The target was an invasion associated locus B family protein from Rheinheimera, possibly a single domain of it.

Target sequence: MINQFKTTATNHHHAFFKLLSQCVVGASLFGAGLLTSAAVQANETTFGDWKMFCQPTCVLTQNLTDPARPGVRFAVQMAKVTESKAILVQLNFPLGIYLQKPIGVAIGPYRTEVPMTVCLPGGCKAVFEMSAEMRAAILDQPVMHVGFFATDEKPNKITFLLNGLAAGITELEKGSATSNPK

Starting minibinder sequence: SDDDEEERQEKIRFAILLEQQQAARAAGFSPKQQEELIKAIEEYLDKAGGKLYNEELEKMIADFFRKAAAE

Co-folded model of the target and the binder:
Amino acid sequence: MINQFKTTATNHHHAFFKLLSQCVVGASLFGAGLLTSAAVQANETTFGDWKMFCQPTCVLTQNLTDPARPGVRFAVQMAKVTESKAILVQLNFPLGIYLQKPIGVAIGPYRTEVPMTVCLPGGCKAVFEMSAEMRAAILDQPVMHVGFFATDEKPNKITFLLNGLAAGITELEKGSATSNPK
Amino acid sequence: SDDDEEERQEKIRFAILLEQQQAARAAGFSPKQQEELIKAIEEYLDKAGGKLYNEELEKMIADFFRKAAAE
């Protein structure tokens, strides 16, 4: 077994996400789709409006940016817990969420409320297990609405697109099973 | 109960790992560097006995990012 040694950690709340946007320049060249962008593209798979990255955990992601608020980011991430069959859903928010109100999730007739789990330097996270009811709703509905309150205590709603998510979830479950036996 | 605490700790572990995986990807690290970071964090969290986020972990992550950026 690995011996316990002291390790170091640092805050990583810097705008690491801004570095990704600077890599857009290469699209203008002929054959640009064949150029190697080794830093970003090696492990990405697209499922409609969702992207899967495996490094090493496969994570199915949709990021949402608002052109009117370019520094504000919301995201949903989904990954399978290796030891159980559960899929965990993580809702990602910027800092500044009113924590005394729950986070609302709506997928057509499906409704649930989840508490915020933790706020890290990169934002607040609400983590919950995908229920059978949520999974069924994802198959039949085009969007997921997420409701929250900011510091002004006014209701806010963001909307994620569900196109491709069912296929992504199938691949997430299949990939976990096949990649582990290797 | 102990089961509820274990579930809460697993959700926090999940949030830490996903945040760092995303940060390393956004910083342009190679797939191998991303895998190495995540494995190092997982090993630390497994040995910490439920102490999931602290100054020691923060320093380890910063050290990794500094070394990876120099490559």
């Amino acid at each position: 077994m690995i011996n316990q040694f002291k390790t170091t950690a640092t805050n990583h709340h810097h705008a690491f996400f801004k570095l990704l946007s600077q890599c857009v320049v290469g699209a203008s060249l002929f054959g640009a789709g064949l150029l190697t962008s080794a830093a970003v593209q090696a492990n990405e798979t697209t499922f409609g409006d969702w992207k899967m990255f495996c490094q090493p955990t496969c994570v199915l992601t949709q990021n949402l940016t608002d052109p009117a608020r370019p520094g504000v980011r919301f995201a949903v991430q989904m990954a399978k817990v290796t030891e159980s069959k559960a899929i965990l859903v993580q809702l990602n928010f910027p800092l500044g969420i009113y924590l005394q109100k729950p986070i609302g999730v709506a997928i057509g007739p499906y409704r649930t409320e989840v508490p915020m789990t933790v706020c890290l330097p990169g934002g607040c996270k609400a983590v919950f297990e995908m229920s059978a009811e949520m999974r069924a709703a994802i198959l039949d509905q085009p969007v997921m609405h997420v409701g929250f309150f900011a510091t002004d205590e006014k209701p806010n709603k963001i909307t994620f697109l569900l196109n491709g998510l069912a296929a992504g979830i199938t691949e997430l479950e299949k990939g976990s099973a096949t990649s582990n036996p290797k | 109960s102990d089961d509820d605490e274990e579930e809460r700790q697993e959700k926090i572990r999940f949030a830490i790992l996903l945040e760092q995986q995303q940060a390393a990807r956004a910083a342009g690290f190679s797939p191998k560097q991303q895998e190495e970071l995540i494995k190092a964090i997982e090993e630390y969290l497994d040995k910490a006995g439920g102490k999931l986020y602290n100054e020691e972990l923060e320093k380890m992550i910063a050290d990794f990012f500094r070394k990876a950026a120099a490559e």

All structures and binding outcomes below were predicted by computation, and none was measured.

## Design 1: E35D+E42N

With E35D+E42N, predicted association with the target improved over the starting binder. On binder helix 2, Glu35 had only grazed the target's Gln55 and Pro56, whereas the shorter Asp35 hydrogen-bonded to Gln55. Position 42 made no lasting contact with either side chain. The new bond was a plausible source of the gain, although the edits came together and the binder also shifted. This design became the template, the best so far, on which further edits were made.

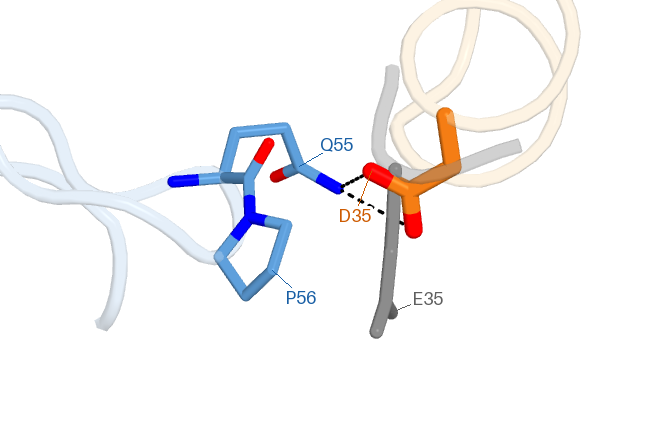
E35D beside target Gln55 and Pro56, with the old side chain gray, the new one orange and target residues blue. Here and below, any dashes link polar atoms that lie close in one sampled model; some don't hold up in repeat predictions, and the text doesn't count them.

## Design 2: Q34K+I38F

Swapping in Q34K+I38F gave a binder predicted to be stronger than the template. Gln34 had rested against target Gln55, and Lys34 reached Pro56 as well. Ile38 had lacked a stable contact in the template, but Phe38 lay against Pro56, a favorable pairing of aromatic and proline rings. On binder helix 1, Ile12 gained contact with target Val118, and Gln21 with Pro56 and Thr57, although Glu19 lost a salt bridge to target Lys125. Both edits were carried into the new template.

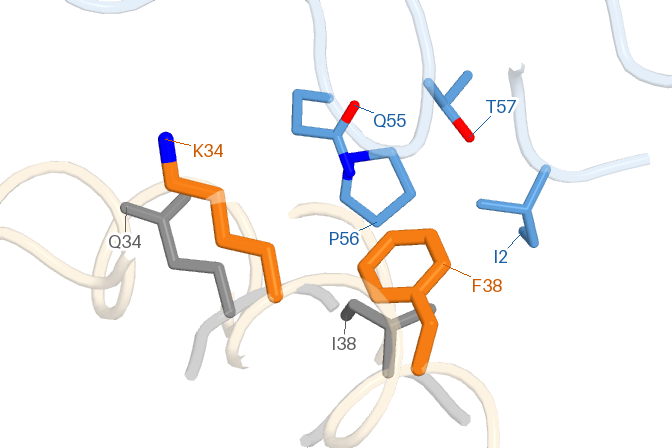
Q34K+I38F near target Gln55, Pro56 and Thr57.

## Design 3: E19R+Q22S

The E19R+Q22S variant was predicted to bind far worse. Binder Glu19 had lightly touched target Leu120, Gly122 and Lys125, while Gln22 had brushed Asn63 and Gln77. The variant could not be placed reliably on the target, so its contacts were unknown. An arginine near Lys125 might have introduced charge repulsion, but its effect could not be separated from that of Ser22.

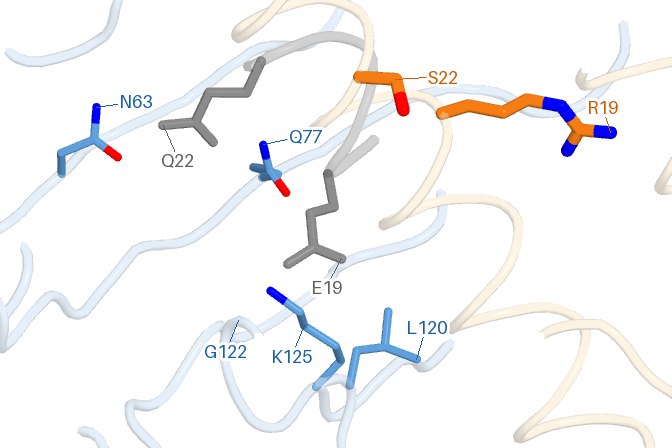
E19R+Q22S laid onto the template's pose, near target Asn63, Gln77, Leu120, Gly122 and Lys125.

## Design 4: L18Y+R25L

Making L18Y+R25L was predicted to compromise binding severely. Binder Tyr18 met the same target residues as Leu18, Val59 and Gln77, but Leu25 lost the contact that Arg25 had made with Phe53. The binder moved, separating its Ile12 from target Val118 and its Gln21 from Gln55 and Pro56. Tyrosine may have been too bulky, or leucine too short to reach the phenylalanine ring.

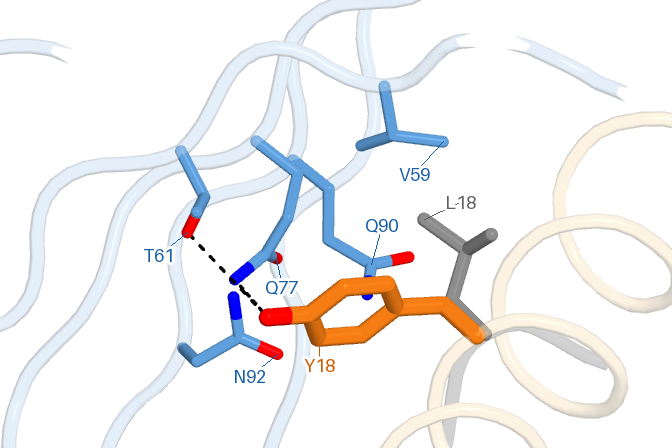
L18Y among target Val59, Thr61, Gln77, Gln90 and Asn92.

## Design 5: F14L+A15D

With F14L+A15D, predicted association deteriorated sharply, and no dependable binding arrangement emerged. In the template, binder Phe14 had covered a largely nonpolar patch formed by target Ala79, Val81, Leu88, Gln90 and Val127, and Ala15 had sat against Lys125. Leucine probably covered less of that patch. Aspartate might have paired with the lysine, but burying a charge in place of a methyl group can be costly.

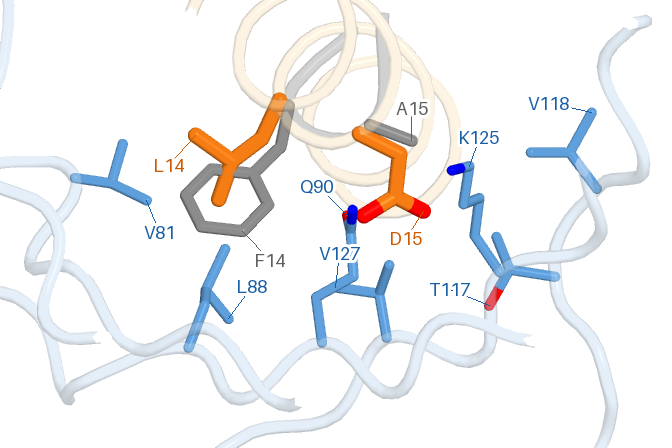
F14L+A15D laid onto the template's pose, near target Val81, Leu88, Gln90, Lys125 and Val127.

## Design 6: I16M+F38T

Introducing I16M+F38T left a much weaker binder in the prediction. Binder Met16 kept the contact of Ile16 with target Leu120, but the small Thr38 hardly reached Pro56, and binder Gln21 lost its packing against Pro56 and Thr57. A salt bridge from binder Glu19 to Lys125 and a hydrogen bond from Lys34 to Gln55 appeared without rescuing the design. Loss of the ring at position 38 seemed the likelier cause.

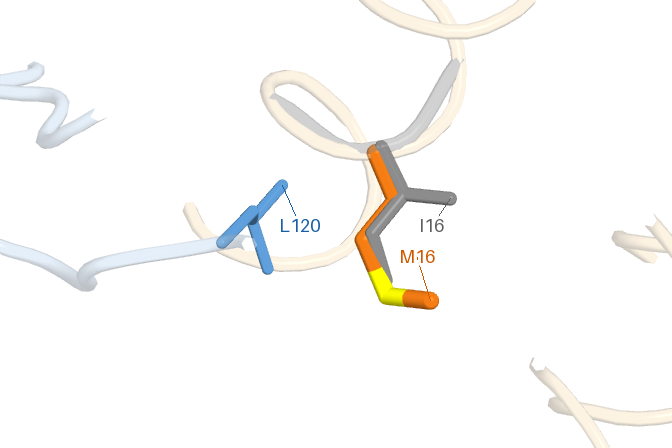
I16M beside target Leu120.

## Design 7: K34Q+F38M

For the K34Q+F38M variant, the modelled interface bound worse. Binder Gln34 only skimmed target Phe53 and Gln55, and Met38 found no stable partner, so both positions gave up Pro56. As the binder repositioned, its Gln21 lost contact with Gln55 and Pro56 and its hydrogen bond to the Thr57 backbone, although Glu19 regained the salt bridge to Lys125. A flexible hydrophobic chain apparently could not stand in for the phenyl ring, though the two edits were not separated.

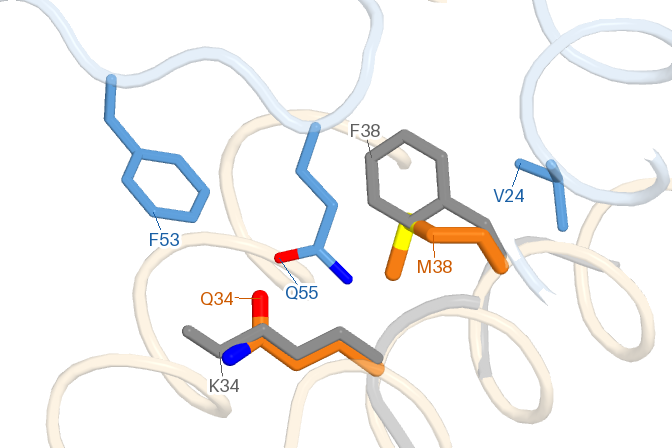
K34Q+F38M near target Phe53 and Gln55, with the template laid onto the new pose.

## Design 8: F38K+Y53E

The edits F38K+Y53E were expected to impair binding. Binder Lys38 left target Pro56 and made only glancing contact with Thr57, Ser179 and Asn180. In a binder loop, Tyr53 had leaned on target Leu120 and Pro121, whereas Glu53 held on to nothing. In the altered pose, binder Arg25 reached Gln55 but Leu18 lost Val59. Each edit put a charge where an aromatic ring had met nonpolar surface, so either could have contributed.

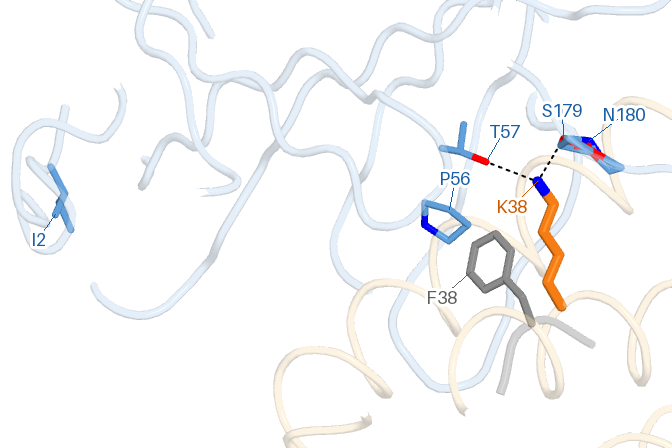
F38K near target Pro56, Thr57, Ser179 and Asn180.

## Design 9: I16V+R25K

With I16V+R25K, modelled association fell steeply. Binder Val16, one carbon smaller than isoleucine, scarcely reached target Leu120, and Ile12 lost Val118. Lys25 preserved the contact with target Phe53 and added a salt bridge to Glu44. Weaker nonpolar packing may have outweighed the new charge pair, but the contacts only partly explained so large a decline.

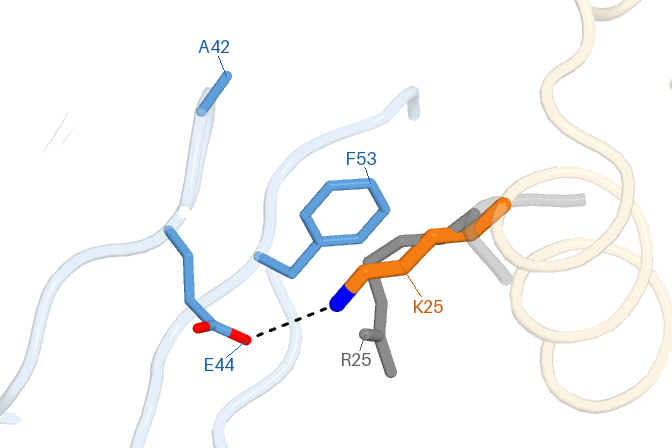
R25K near target Ala42, Glu44 and Phe53.

## Design 10: D35Y+F38Y

Swapping in D35Y+F38Y produced a far weaker predicted binder. Binder Tyr35 lost the hydrogen bond that Asp35 had made to target Gln55, and Tyr38 left Pro56 for a marginal contact with Gln55. Binder Ile12 also lost Val118, and Gln21 its packing against Gln55 and Thr57. An aromatic ring at position 38 was thus not sufficient, perhaps because of the added hydroxyl or the bulky new neighbor.

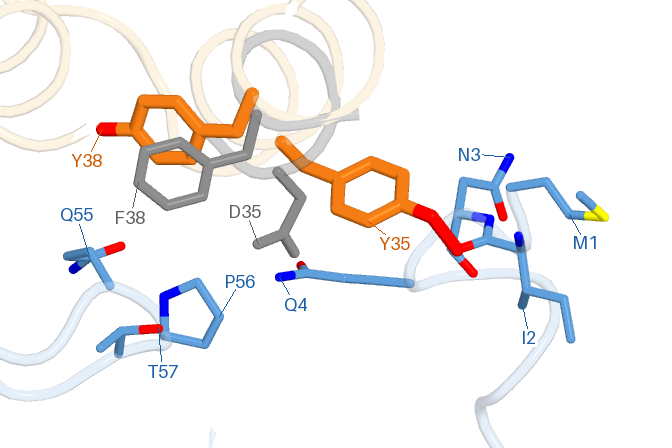
D35Y+F38Y near target Gln55, Pro56 and Thr57.

## Design 11: K11L+F14I

The K11L+F14I variant bound far worse in the model. Binder Leu11 kept the contact of Lys11 with target Val127 and added Leu88. Ile14, however, retained only Leu88 from the broad patch under Phe14, and the binder settled differently. The branched side chain probably could not reproduce the reach and flat face of phenylalanine.

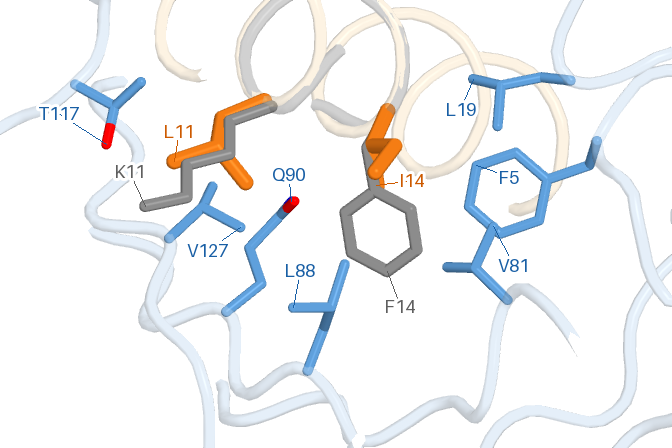
K11L+F14I near target Val81, Leu88, Gln90 and Val127, with the template laid onto the new pose.

## Design 12: F14N+E19M

Making F14N+E19M was predicted to damage binding greatly, and the variant had no trustworthy placement on the target. Asn14 offered a small polar amide to the patch around target Leu88 and Val127, while Met19 removed the binder's acidic group near Lys125. The result fitted a need for Phe14, although every replacement there had come with a second edit.

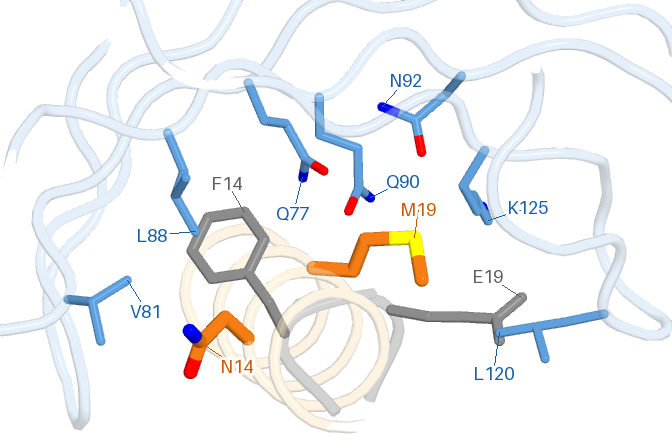
F14N+E19M laid onto the template's pose, near target Val81, Leu88, Gln90, Leu120 and Lys125.

## Design 13: K11Y+K34S

With K11Y+K34S, predicted association improved. Binder Tyr11 extended the contact of Lys11 with target Val127 to Leu88, as Leu11 had, but this time Phe14 remained. Ser34 gave up Pro56, yet stayed against target Gln55 and hydrogen-bonded to it. The backbones of binder Phe29 and Ser30 also bonded to Gln55, and Arg25 formed a salt bridge with target Glu44. The small serine may have let the binder's loop approach more closely. Both edits entered the new template.

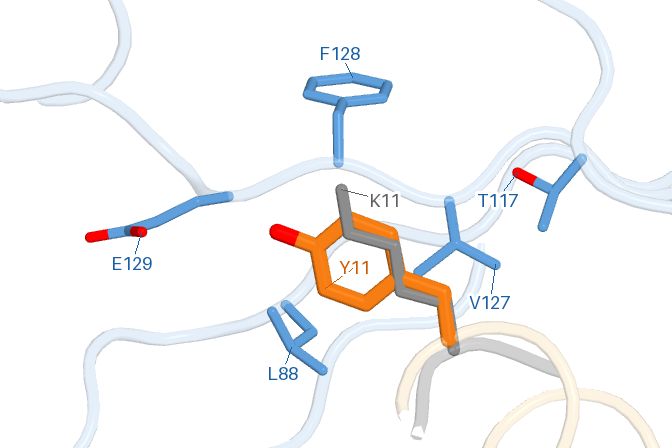
K11Y near target Leu88, Thr117, Val127 and Glu129.

## Design 14: A23K+I61L

Introducing A23K+I61L left the binder far weaker by prediction, with no credible docked arrangement. Neither Ala23 on binder helix 1 nor Ile61 on helix 3 had made a persistent contact with the target. The interface contacts therefore did not explain the result, and a disturbance of the binder's own helical packing was only a possibility.

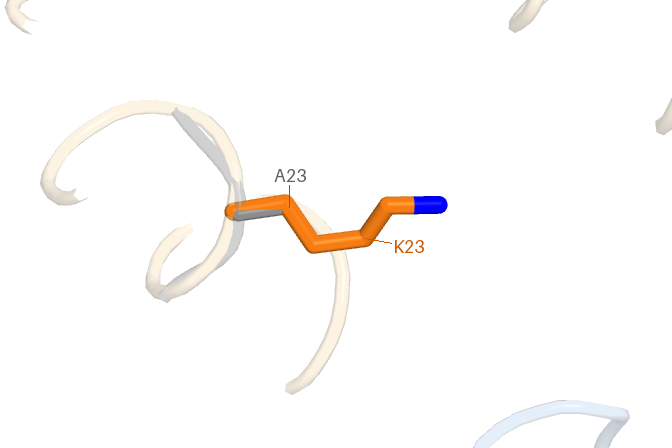
A23K laid onto the template's pose, with no target residue close enough to be drawn.

## Design 15: S34K+I61L

For the S34K+I61L variant, computed binding was worse. Binder Lys34 still touched target Gln55 but lacked the serine's hydrogen bond, and Leu61 remained off the interface. The binder shifted, losing the backbone bonds from its Phe29 and Ser30 to Gln55 and the salt bridge from its Arg25 to Glu44. These were the interactions that had arrived with Ser34, which supported a role for serine, although I61L could also have contributed.

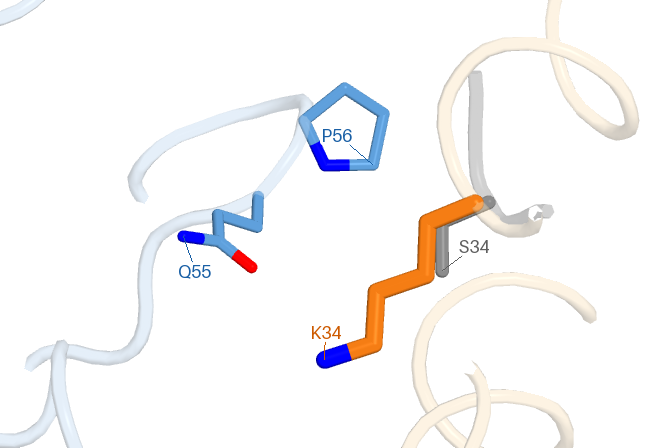
S34K beside target Gln55 and Pro56.

## What the target favored

Design 13 was the best overall. It carried K11Y+Q34S+E35D+I38F+E42N relative to the start, had a confidently modelled interface, and was predicted to bind far better than the starting binder.

Final sequence: SDDDEEERQEYIRFAILLEQQQAARAAGFSPKQSDELFKAINEYLDKAGGKLYNEELEKMIADFFRKAAAE

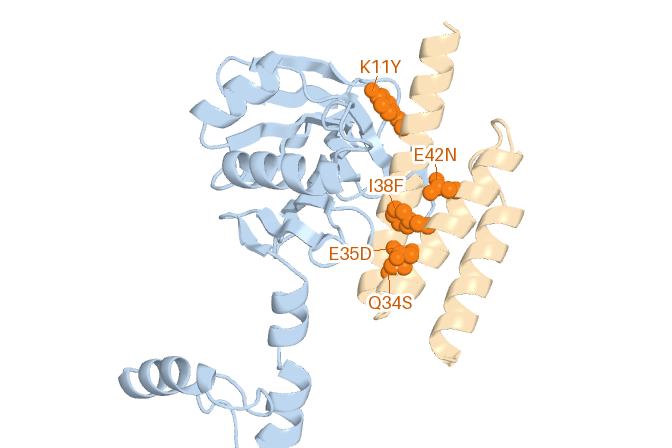
The final complex, with the target pale blue, the binder pale orange and side chains that differ from the start shown as orange spheres.

The predictions favored a binder that covered the target's strands with the nonpolar face of helix 1. Phe14 lay at its center, over target Ala79, Leu88, Gln90 and Val127, with Tyr11 alongside. Binder Ile12 met target Val118, the small Ala15 sat against Lys125, Leu18 met Val59 and Gln77, and Ile16 and the loop residue Tyr53 covered Leu120. Binder Glu19 also lay on Leu120 and bonded to the Gly122 backbone.

At the target loop from Gln55 to Thr57, the models preferred compact polar groups beside a phenyl ring. Binder Ser34 and the neighboring loop backbone bonded to Gln55, as Asp35 had when introduced, while Gln21 bonded to the Thr57 backbone and Phe38 lay against Pro56. The long, positive Arg25 spanned target Phe53 and Glu44.

Since edits came in pairs, these preferences remained inferences. The predictions argued against replacing Phe14 or Phe38, shortening Ile16, enlarging Leu18 or Asp35, trading nonpolar contacts for new salt bridges, and assuming that positions off the interface could be changed freely.